Changing an antibody Fv against a viral helix-turn-helix protein

The target is a putative DNA-binding helix-turn-helix protein from a viral metagenome, or possibly one domain of it: MSENTRRNDLDIAANIVRLAKDGMRKTHIQFGANLSWSLTVRYLKKMVSGGLLVIESDKQYYATKEGKRWLGYYDRMMAVTPEELVS

The starting binder is an antibody Fv: VH: EVQLVESGAEVKKPGSSVKVSCMASGGSISDYIISWVRQAPGQGLEWMGGILQKYGIVNYAQKFQGRVTITADASTSTVYMELSSLRSEDTAVYYCARLDLYDGGDDDDDDGDVWGQGTTVTVSS VL: QSALTQPASLSGSPGQSITISCSGSSSGFDDENEFSWYQQHPGKAPKLIIYDDSKRPSGVSDRLSGSKSGTTASLTISGLQAEDEADYYCSSIVESNSAVFGGGTKLTVL

Modelled complex:
């Protein structure tokens, strides 16, 4: 397998933001993003620190306003990306 | 109160397939991961896979990838597990279970897990 | 072999306390993993007794307590009673959305 079979950080983060738009528990995010537990925890910590997600008192992760804006840019970029370049 | 009711016991020949159903009553299953867990005679528990129907997500344990298919029918609140290319070591009790109670928040959702009664599948020639 | 290691059997006398360990492998676990415990009586489906390392579902006795240190989970049963005689499984989510169970511990109350 070449490195092209692995998702990059942006693809993973976009998937997580999409899953968490209306709130999602950590275990559901792990399940939906198809990640190991360790990777899930690391991405969620980075994304909360980076302002794309917030964790609320109900222990669900929510996409922030900036997270949703960032996802919009990602989706627009991907919509014009040739299929040969999509990993 | 949610209950999970599984289909009846099956006797199968090697090389065939079995499809076990798991019907929920008294509640919804779409917001929960519904798992399939099996237990061979005298052995421990083995997670096979699960479905989170609300988002259309299905995941399988590596060991069963390619032999197991998990599907759901929202109109009947039923989840199905189909295991193909059966072997004698697939003889086991197959449970469906609603296991994702880990939100830990302010919700009063400490009702515990919900398990079906188990479906005995016997694979013999 | 299971990624979660439990002793195969333990025994205790009525009224004693006993602790069942569950060690996660270094390759699959870190201190962020969360553990659950299941109790299974003969002929019955498993029952969740501990989740999120130390929380009890409604209806589970406070004689049962869970804890975690590093990648090792522990289930302690105090004041052992005959009905505690059962198989006990730890569980956690490991790699790629796979839930895993430990091999199980048969607890005998003598």
């Amino acid at each position: 397998m070449s490195e092209n079979t692995r998702r990059n950080d942006l693809d993973i983060a976009a998937n997580i933001v999409r899953l968490a738009k209306d709130g999602m528990r950590k275990t559901h995010i792990q399940f939906g993003a198809n990640l190991s537990w360790s990777l899930t925890v690391r991405y969620l910590k980075k994304m909360v620190s980076g302002g794309l997600l917030v964790i609320e008192s109900d222990k669900q992760y929510y996409a922030t306003k900036e997270g949703k804006r960032w996802l919009g840019y990602y989706d627009r970029m991907m919509a014009v990306t040739p299929e040969e370049l999509v990993s | 109160e949610v209950q999970l009711v599984e289909s009846g016991a099956e006797v199968k020949k090697p090389g065939s397939s079995v499809k076990v159903s798991c019907m929920a009553s008294g509640g919804s299953i779409s917001d929960y991961i519904i798992s399939w867990v099996r237990q061979a005679p005298g052995q421990g528990l083995e997670w096979m896979g699960g479905i989170l129907q609300k988002y259309g997500i299905v995941n399988y344990a590596q060991k069963f990838q390619g032999r197991v298919t998990i599907t759901a029918d929202a109109s009947t609140s039923t989840v199905y597990m189909e295991l193909s290319s059966l072997r004698s070591e697939d003889t086991a009790v197959y449970y469906c279970a609603r296991l994702d109670l880990y939100d830990g928040g302010d919700d009063d959702d400490d009702d515990g897990d919900v398990w079906g009664q188990g479906t005995t599948v016997t694979v013999s020639s | 072999q299971s990624a979660l290691t439990q002793p195969a059997s333990l025994s205790g006398s009525p009224g004693q306390s006993i602790t069942i360990s569950c060690s996660g492998s270094s390759s699959g676990f870190d201190d962020e993993n969360e553990f659950s415990w299941y109790q299974q009586h003969p002929g019955k489906a498993p029952k969740l007794i501990i989740y999120d390392d130390s929380k009890r579902p409604s209806g589970v006795s406070d004689r049962l307590s869970g804890s975690k240190s590093g990648t090792t989970a522990s289930l302690t049963i105090s004041g052992l009673q005959a009905e505690d005689e059962a198989d006990y499984y730890c569980s956690s989510i490991v790699e790629s959305n796979s839930a895993v169970f430990g091999g199980g511990t048969k607890l005998t109350v003598l």

Binder residues are marked HC (heavy chain) or LC (light chain) and numbered sequentially along each chain; unmarked residues are the target's. All structures and binding changes here are computed predictions, not measurements.

At the starting site, HC Ile33, HC Leu52, HC Ile57 and HC Asn59 gather around target Phe31, while HC Asp100 engages Arg25 and His28. The light chain meets Trp37 and nearby basic residues. Each variant is built from and compared with the incumbent, the best design so far.

Problem. Should HC I33R with HC L52F bind worse than the starting design?

Solution. Yes, far worse in the prediction. Both original residues pack against His28 and Phe31, and the variant cannot be placed reliably. Added charge or bulk may disrupt this patch, but the two effects cannot be separated.

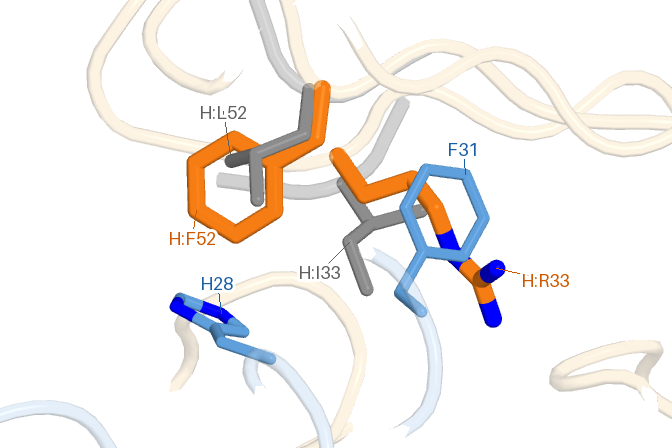
HC I33R and HC L52F are laid onto the earlier pose beside His28 and Phe31, with old side chains gray, new ones orange and target residues blue. The close-ups each come from a single predicted structure, whose polar contacts are dashed; only those that persist from model to model count as bonds in the text.

Problem. Should we expect HC D103G with HC G105A to boost binding?

Solution. No, expect a decline. HC 103 gives up faint contact with Arg25 and Lys59, while HC Ala105 grazes His28 and Gln60. The binder shifts: HC Tyr102 gains packing on Phe31, but HC Asp100 loses its bonds to Arg25 and His28, and HC Asn59 its backbone partner at Phe31. These polar losses plausibly outweigh the gain.

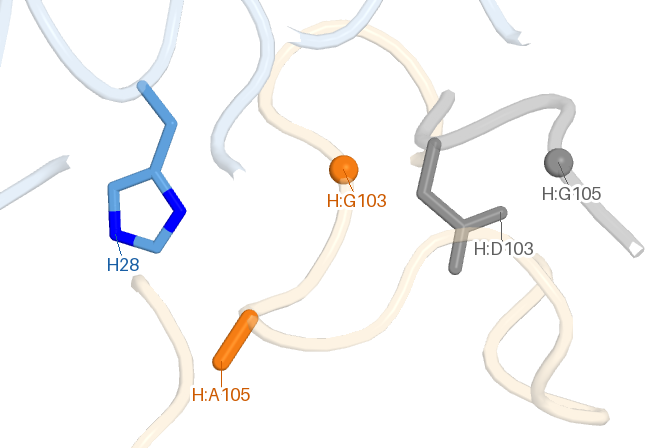
HC D103G and HC G105A appear near His28, with the old binder laid onto the new pose.

Problem. Is HC G50F an upgrade?

Solution. No, a predicted downgrade. HC Gly50, in CDR-H2, only just reaches Phe31. The variant has no dependable pose, so a lack of room for the ring is only an inference.

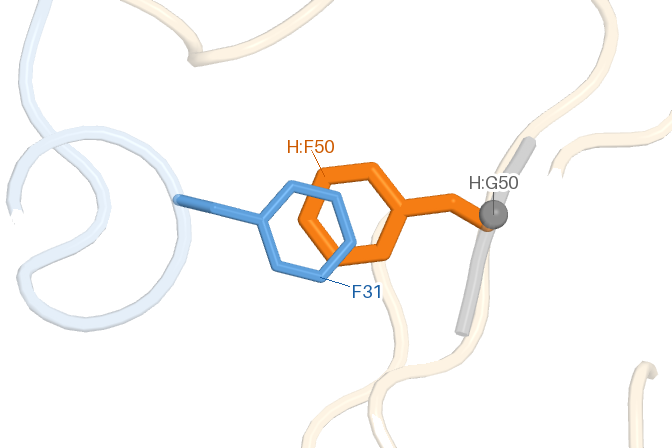
HC G50F is laid onto the earlier pose beside Phe31.

Problem. Should HC L52K bind worse than the incumbent?

Solution. Yes, weaker binding is predicted. This CDR-H2 leucine lies against His28 and Phe31, and with lysine the placement becomes uncertain. A flexible, charged side chain probably suits those rings less well than a compact hydrocarbon.

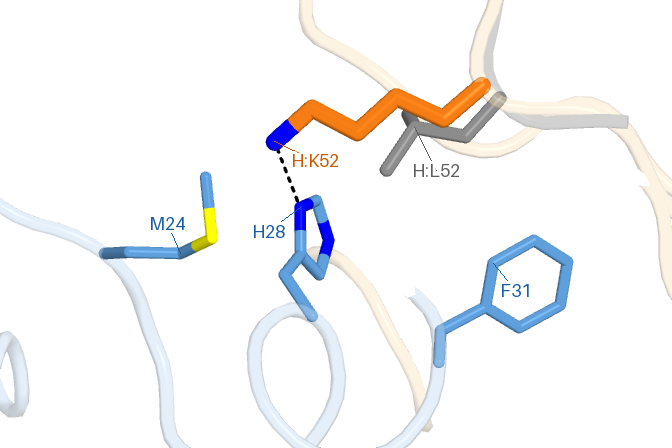
HC L52K is shown with Met24, His28 and Phe31.

Problem. Should we expect HC D100V to boost binding?

Solution. No, expect about the same, so the incumbent stays. Valine in CDR-H3 forfeits the salt bridge to Arg25 and hydrogen bond to His28. The pose shifts and CDR-L1 loses contacts, but HC Asp103 now bonds to His28 and HC Tyr102 engages Thr27 and Phe31, which may compensate.

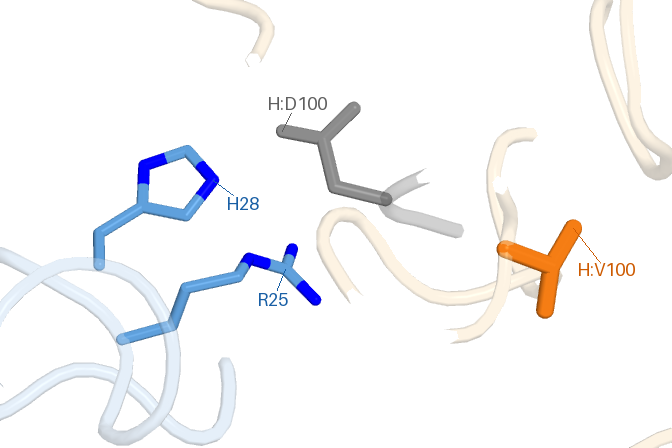
HC D100V is shown with Arg25 and His28.

Problem. Is LC V94G with LC S96P an upgrade?

Solution. Yes, a predicted upgrade, and both changes carry forward. These CDR-L3 positions make little contact: glycine newly grazes Ser36, and proline brushes Asn34 where serine brushed Asn34 through Ser36. Elsewhere, HC Tyr102 engages Thr27 and Phe31 and HC Asp103 bonds to His28, while HC Asp100 releases Arg25 and His28 and LC Glu34 releases Lys26. Flexible glycine and rigid proline may reshape the loop, though neither can be credited alone.

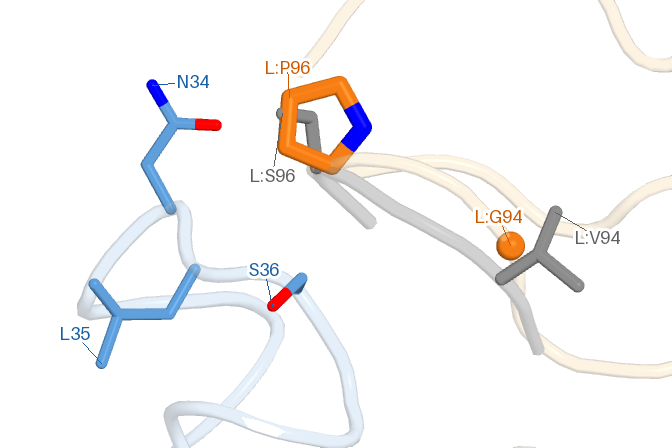
LC V94G and LC S96P are shown with Asn34, Leu35 and Ser36.

Problem. Should HC I33L bind worse than the incumbent?

Solution. No, it is predicted to bind about equally, and isoleucine stays. Leucine at this CDR-H1 position keeps the packing on Phe31 but not on His28, suggesting that Phe31 is the more important partner.

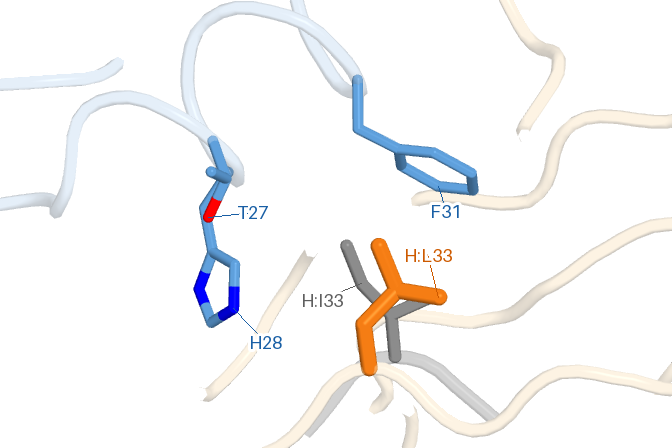
HC I33L is shown with Thr27, His28 and Phe31.

Problem. Should we expect HC N59T with LC S98Y to boost binding?

Solution. No, a decline is expected. Threonine still touches Phe31 but lacks asparagine's hydrogen bond to its backbone. LC Tyr98 packs on Phe31, where serine only skimmed Gln30, and framework HC Trp47 loses its hold on that ring. Either change could be responsible.

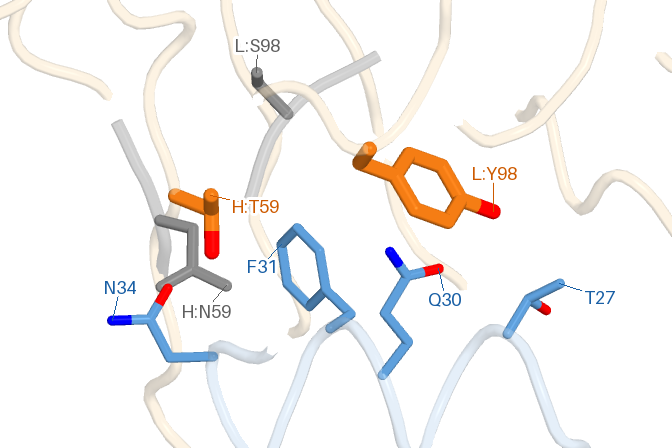
HC N59T and LC S98Y are shown with Thr27, Gln30, Phe31 and Asn34.

Problem. Is HC D31F with HC G104Q an upgrade?

Solution. No, a computed downgrade. HC 31 remains at the fringe of His28, while HC 104 goes from grazing Arg25 to making a backbone hydrogen bond with it. These contacts do not explain the decline.

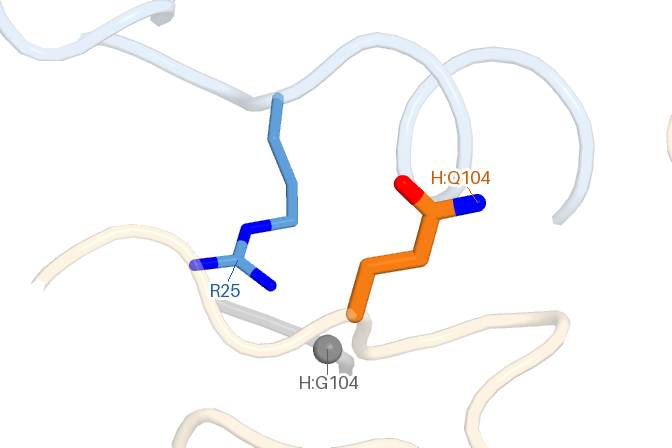
HC G104Q is shown with Arg25.

Problem. Should LC E32S bind worse than the incumbent?

Solution. No, it is predicted to bind better and becomes the incumbent. Serine in CDR-L1 keeps the backbone hydrogen bond to Trp37 and packing on Val41, but drops the salt bridge to Lys45. LC Asn97 gains a backbone bond to Gln30 and packing on Leu35. Exposed salt bridges often contribute little, and a smaller residue may let the light chain settle better.

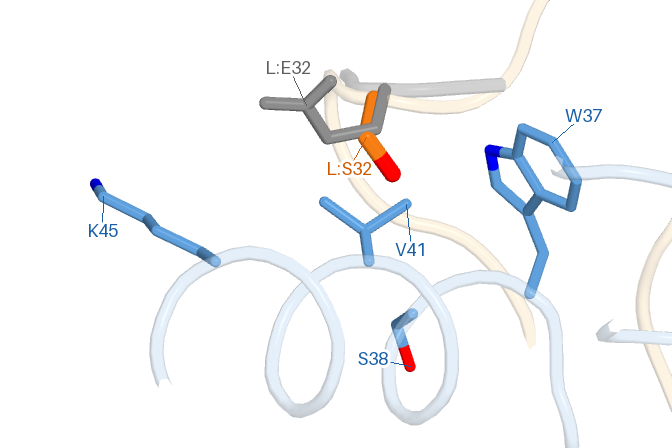
LC E32S is shown with Trp37, Ser38, Val41 and Lys45.

Problem. Should we expect HC D31N to boost binding?

Solution. Yes, a boost is predicted, and the change is kept. Aspartate and asparagine both merely graze His28 from CDR-H1, and LC Ser32 loses its packing on Val41, so the contacts offer no explanation. Removing a charge while preserving size may help.

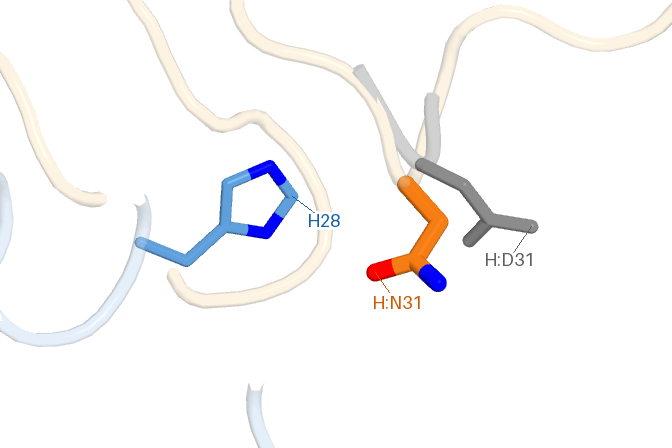
HC D31N is shown with His28.

Problem. Is HC G50V with HC Y55F an upgrade?

Solution. No, a large predicted downgrade, with no trustworthy pose. Valine adds bulk where glycine lay near Phe31, and phenylalanine removes the hydroxyl from a ring that rested on Met24. Crowding at HC 50 would agree with HC G50F, but the hydroxyl may matter too.

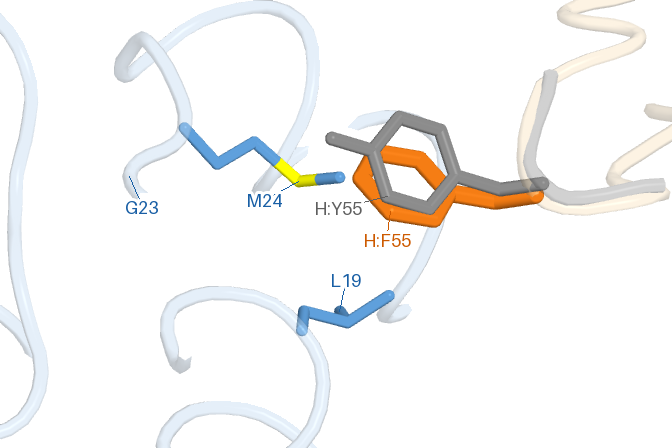
HC Y55F is laid onto the earlier pose beside Leu19, Gly23 and Met24.

Problem. Should HC G104D with LC S32E bind worse than the incumbent?

Solution. Yes, predicted binding is far worse. HC Asp104 trades glycine's backbone bond to Arg25 for hydrogen bonds and packing at Thr27, and HC Asp103 loses His28. LC Glu32 regains Val41 and Lys45, but reverses a favorable change. Added contacts need not mean a better design.

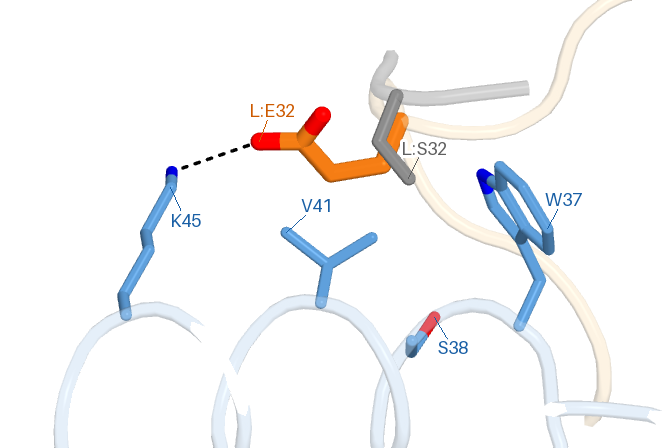
LC S32E is shown with Trp37, Ser38, Val41 and Lys45.

Problem. Should we expect HC G104D alone to boost binding?

Solution. No, expect a decline, though a smaller one, suggesting that LC S32E added to the previous loss. Aspartate bonds to Thr27 and the Lys26 backbone, but the bonds from HC 104 to Arg25 and from HC Asp103 to His28 again disappear. Glycine may allow a loop shape that larger residues disturb.

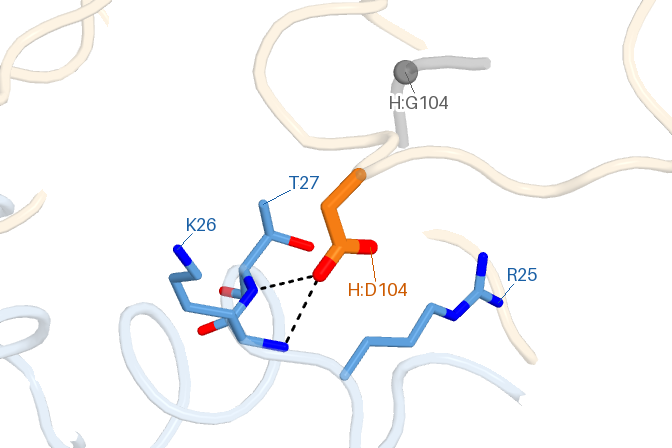
HC G104D appears with Arg25, Lys26 and Thr27, with the old binder laid onto the new pose.

Problem. Is HC L52T with LC I93W an upgrade?

Solution. No, a steep predicted downgrade that leaves the pose unresolved. Threonine offers less nonpolar surface where leucine met His28 and Phe31, and tryptophan may be too large where isoleucine met Gln30 and Trp37. Their separate effects are unknown.

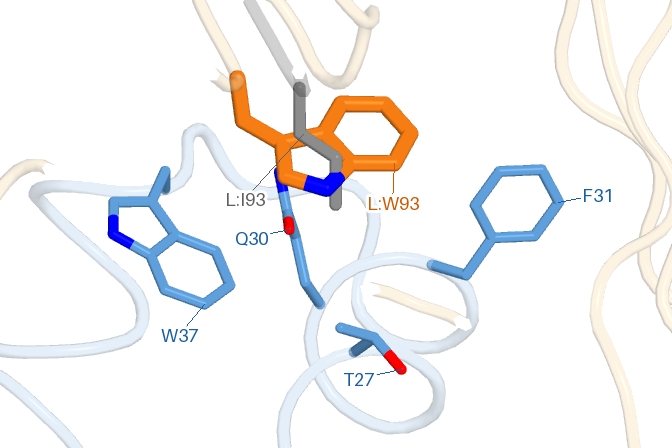
LC I93W is shown with Thr27, Gln30, Phe31 and Trp37.

Problem. Should HC Y102H bind worse than the incumbent?

Solution. Yes, it is predicted to be worse. Tyrosine packs on Phe31 and makes a backbone hydrogen bond to Thr27, whereas histidine only skims Thr27. Despite some new packing elsewhere, bonds to Arg25, His28 and Asn34 also vanish. The larger ring probably helps hold CDR-H3 in place.

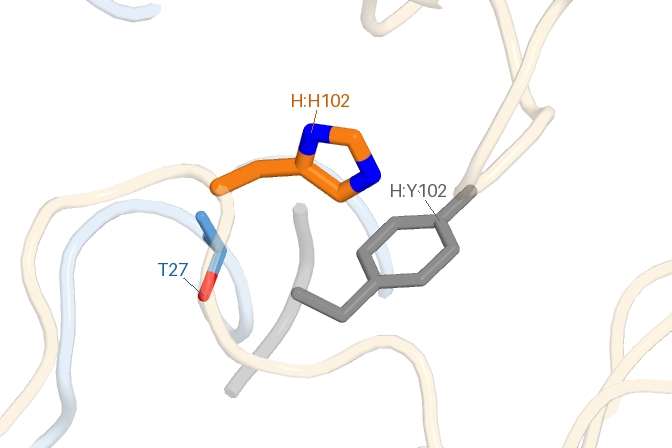
HC Y102H appears beside Thr27, with the old binder laid onto the new pose.

Problem. Should we expect HC G50L with LC N33S to boost binding?

Solution. No, expect a large decline. The original residues lightly touch Phe31 and Trp37, respectively, and no reliable pose emerges for the variant. Crowding at HC 50 again fits, although LC N33S may contribute.

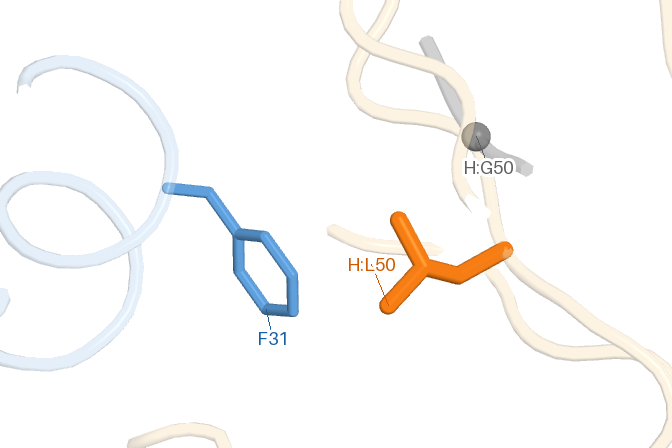
HC G50L is shown with Phe31.

The best design overall carries HC D31N, LC E32S, LC V94G and LC S96P. Its interface is confidently modelled, and it is predicted to bind far better than the start.

Its sequence is: VH: EVQLVESGAEVKKPGSSVKVSCMASGGSISNYIISWVRQAPGQGLEWMGGILQKYGIVNYAQKFQGRVTITADASTSTVYMELSSLRSEDTAVYYCARLDLYDGGDDDDDDGDVWGQGTTVTVSS VL: QSALTQPASLSGSPGQSITISCSGSSSGFDDSNEFSWYQQHPGKAPKLIIYDDSKRPSGVSDRLSGSKSGTTASLTISGLQAEDEADYYCSSIGEPNSAVFGGGTKLTVL

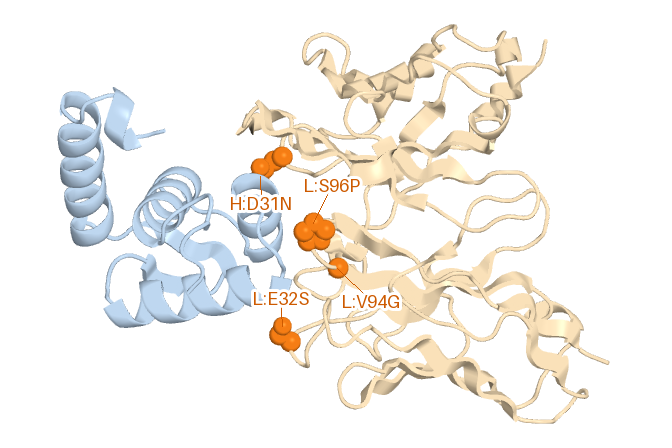
The final complex shows the target in pale blue, the binder in pale orange and the changed side chains as orange spheres.

The predictions favor a largely nonpolar cradle for Phe31: aliphatic side chains at HC 33, HC 52 and HC 57, aromatic HC Trp47 and HC Tyr102, and HC Asn59 bonding to the target backbone. Alongside it, HC Tyr55 covers Met24, acidic HC Asp103 engages Arg25 and His28, and HC Gly104 bonds to Arg25. At the edge, HC 31 does better as asparagine than as aspartate.

On the light chain, they favor small, neutral LC Ser32 and aliphatic LC Ile93 beside Trp37, plus the pair LC Gly94 and LC Pro96, in a loop where the proline bonds backbone to backbone with Ser36 and LC Asn97 reaches Gln30 and Asn34. They argue against enlarging HC Gly50 or HC Gly104, putting lysine at HC 52 or histidine at HC 102, and keeping a change merely because it adds contacts.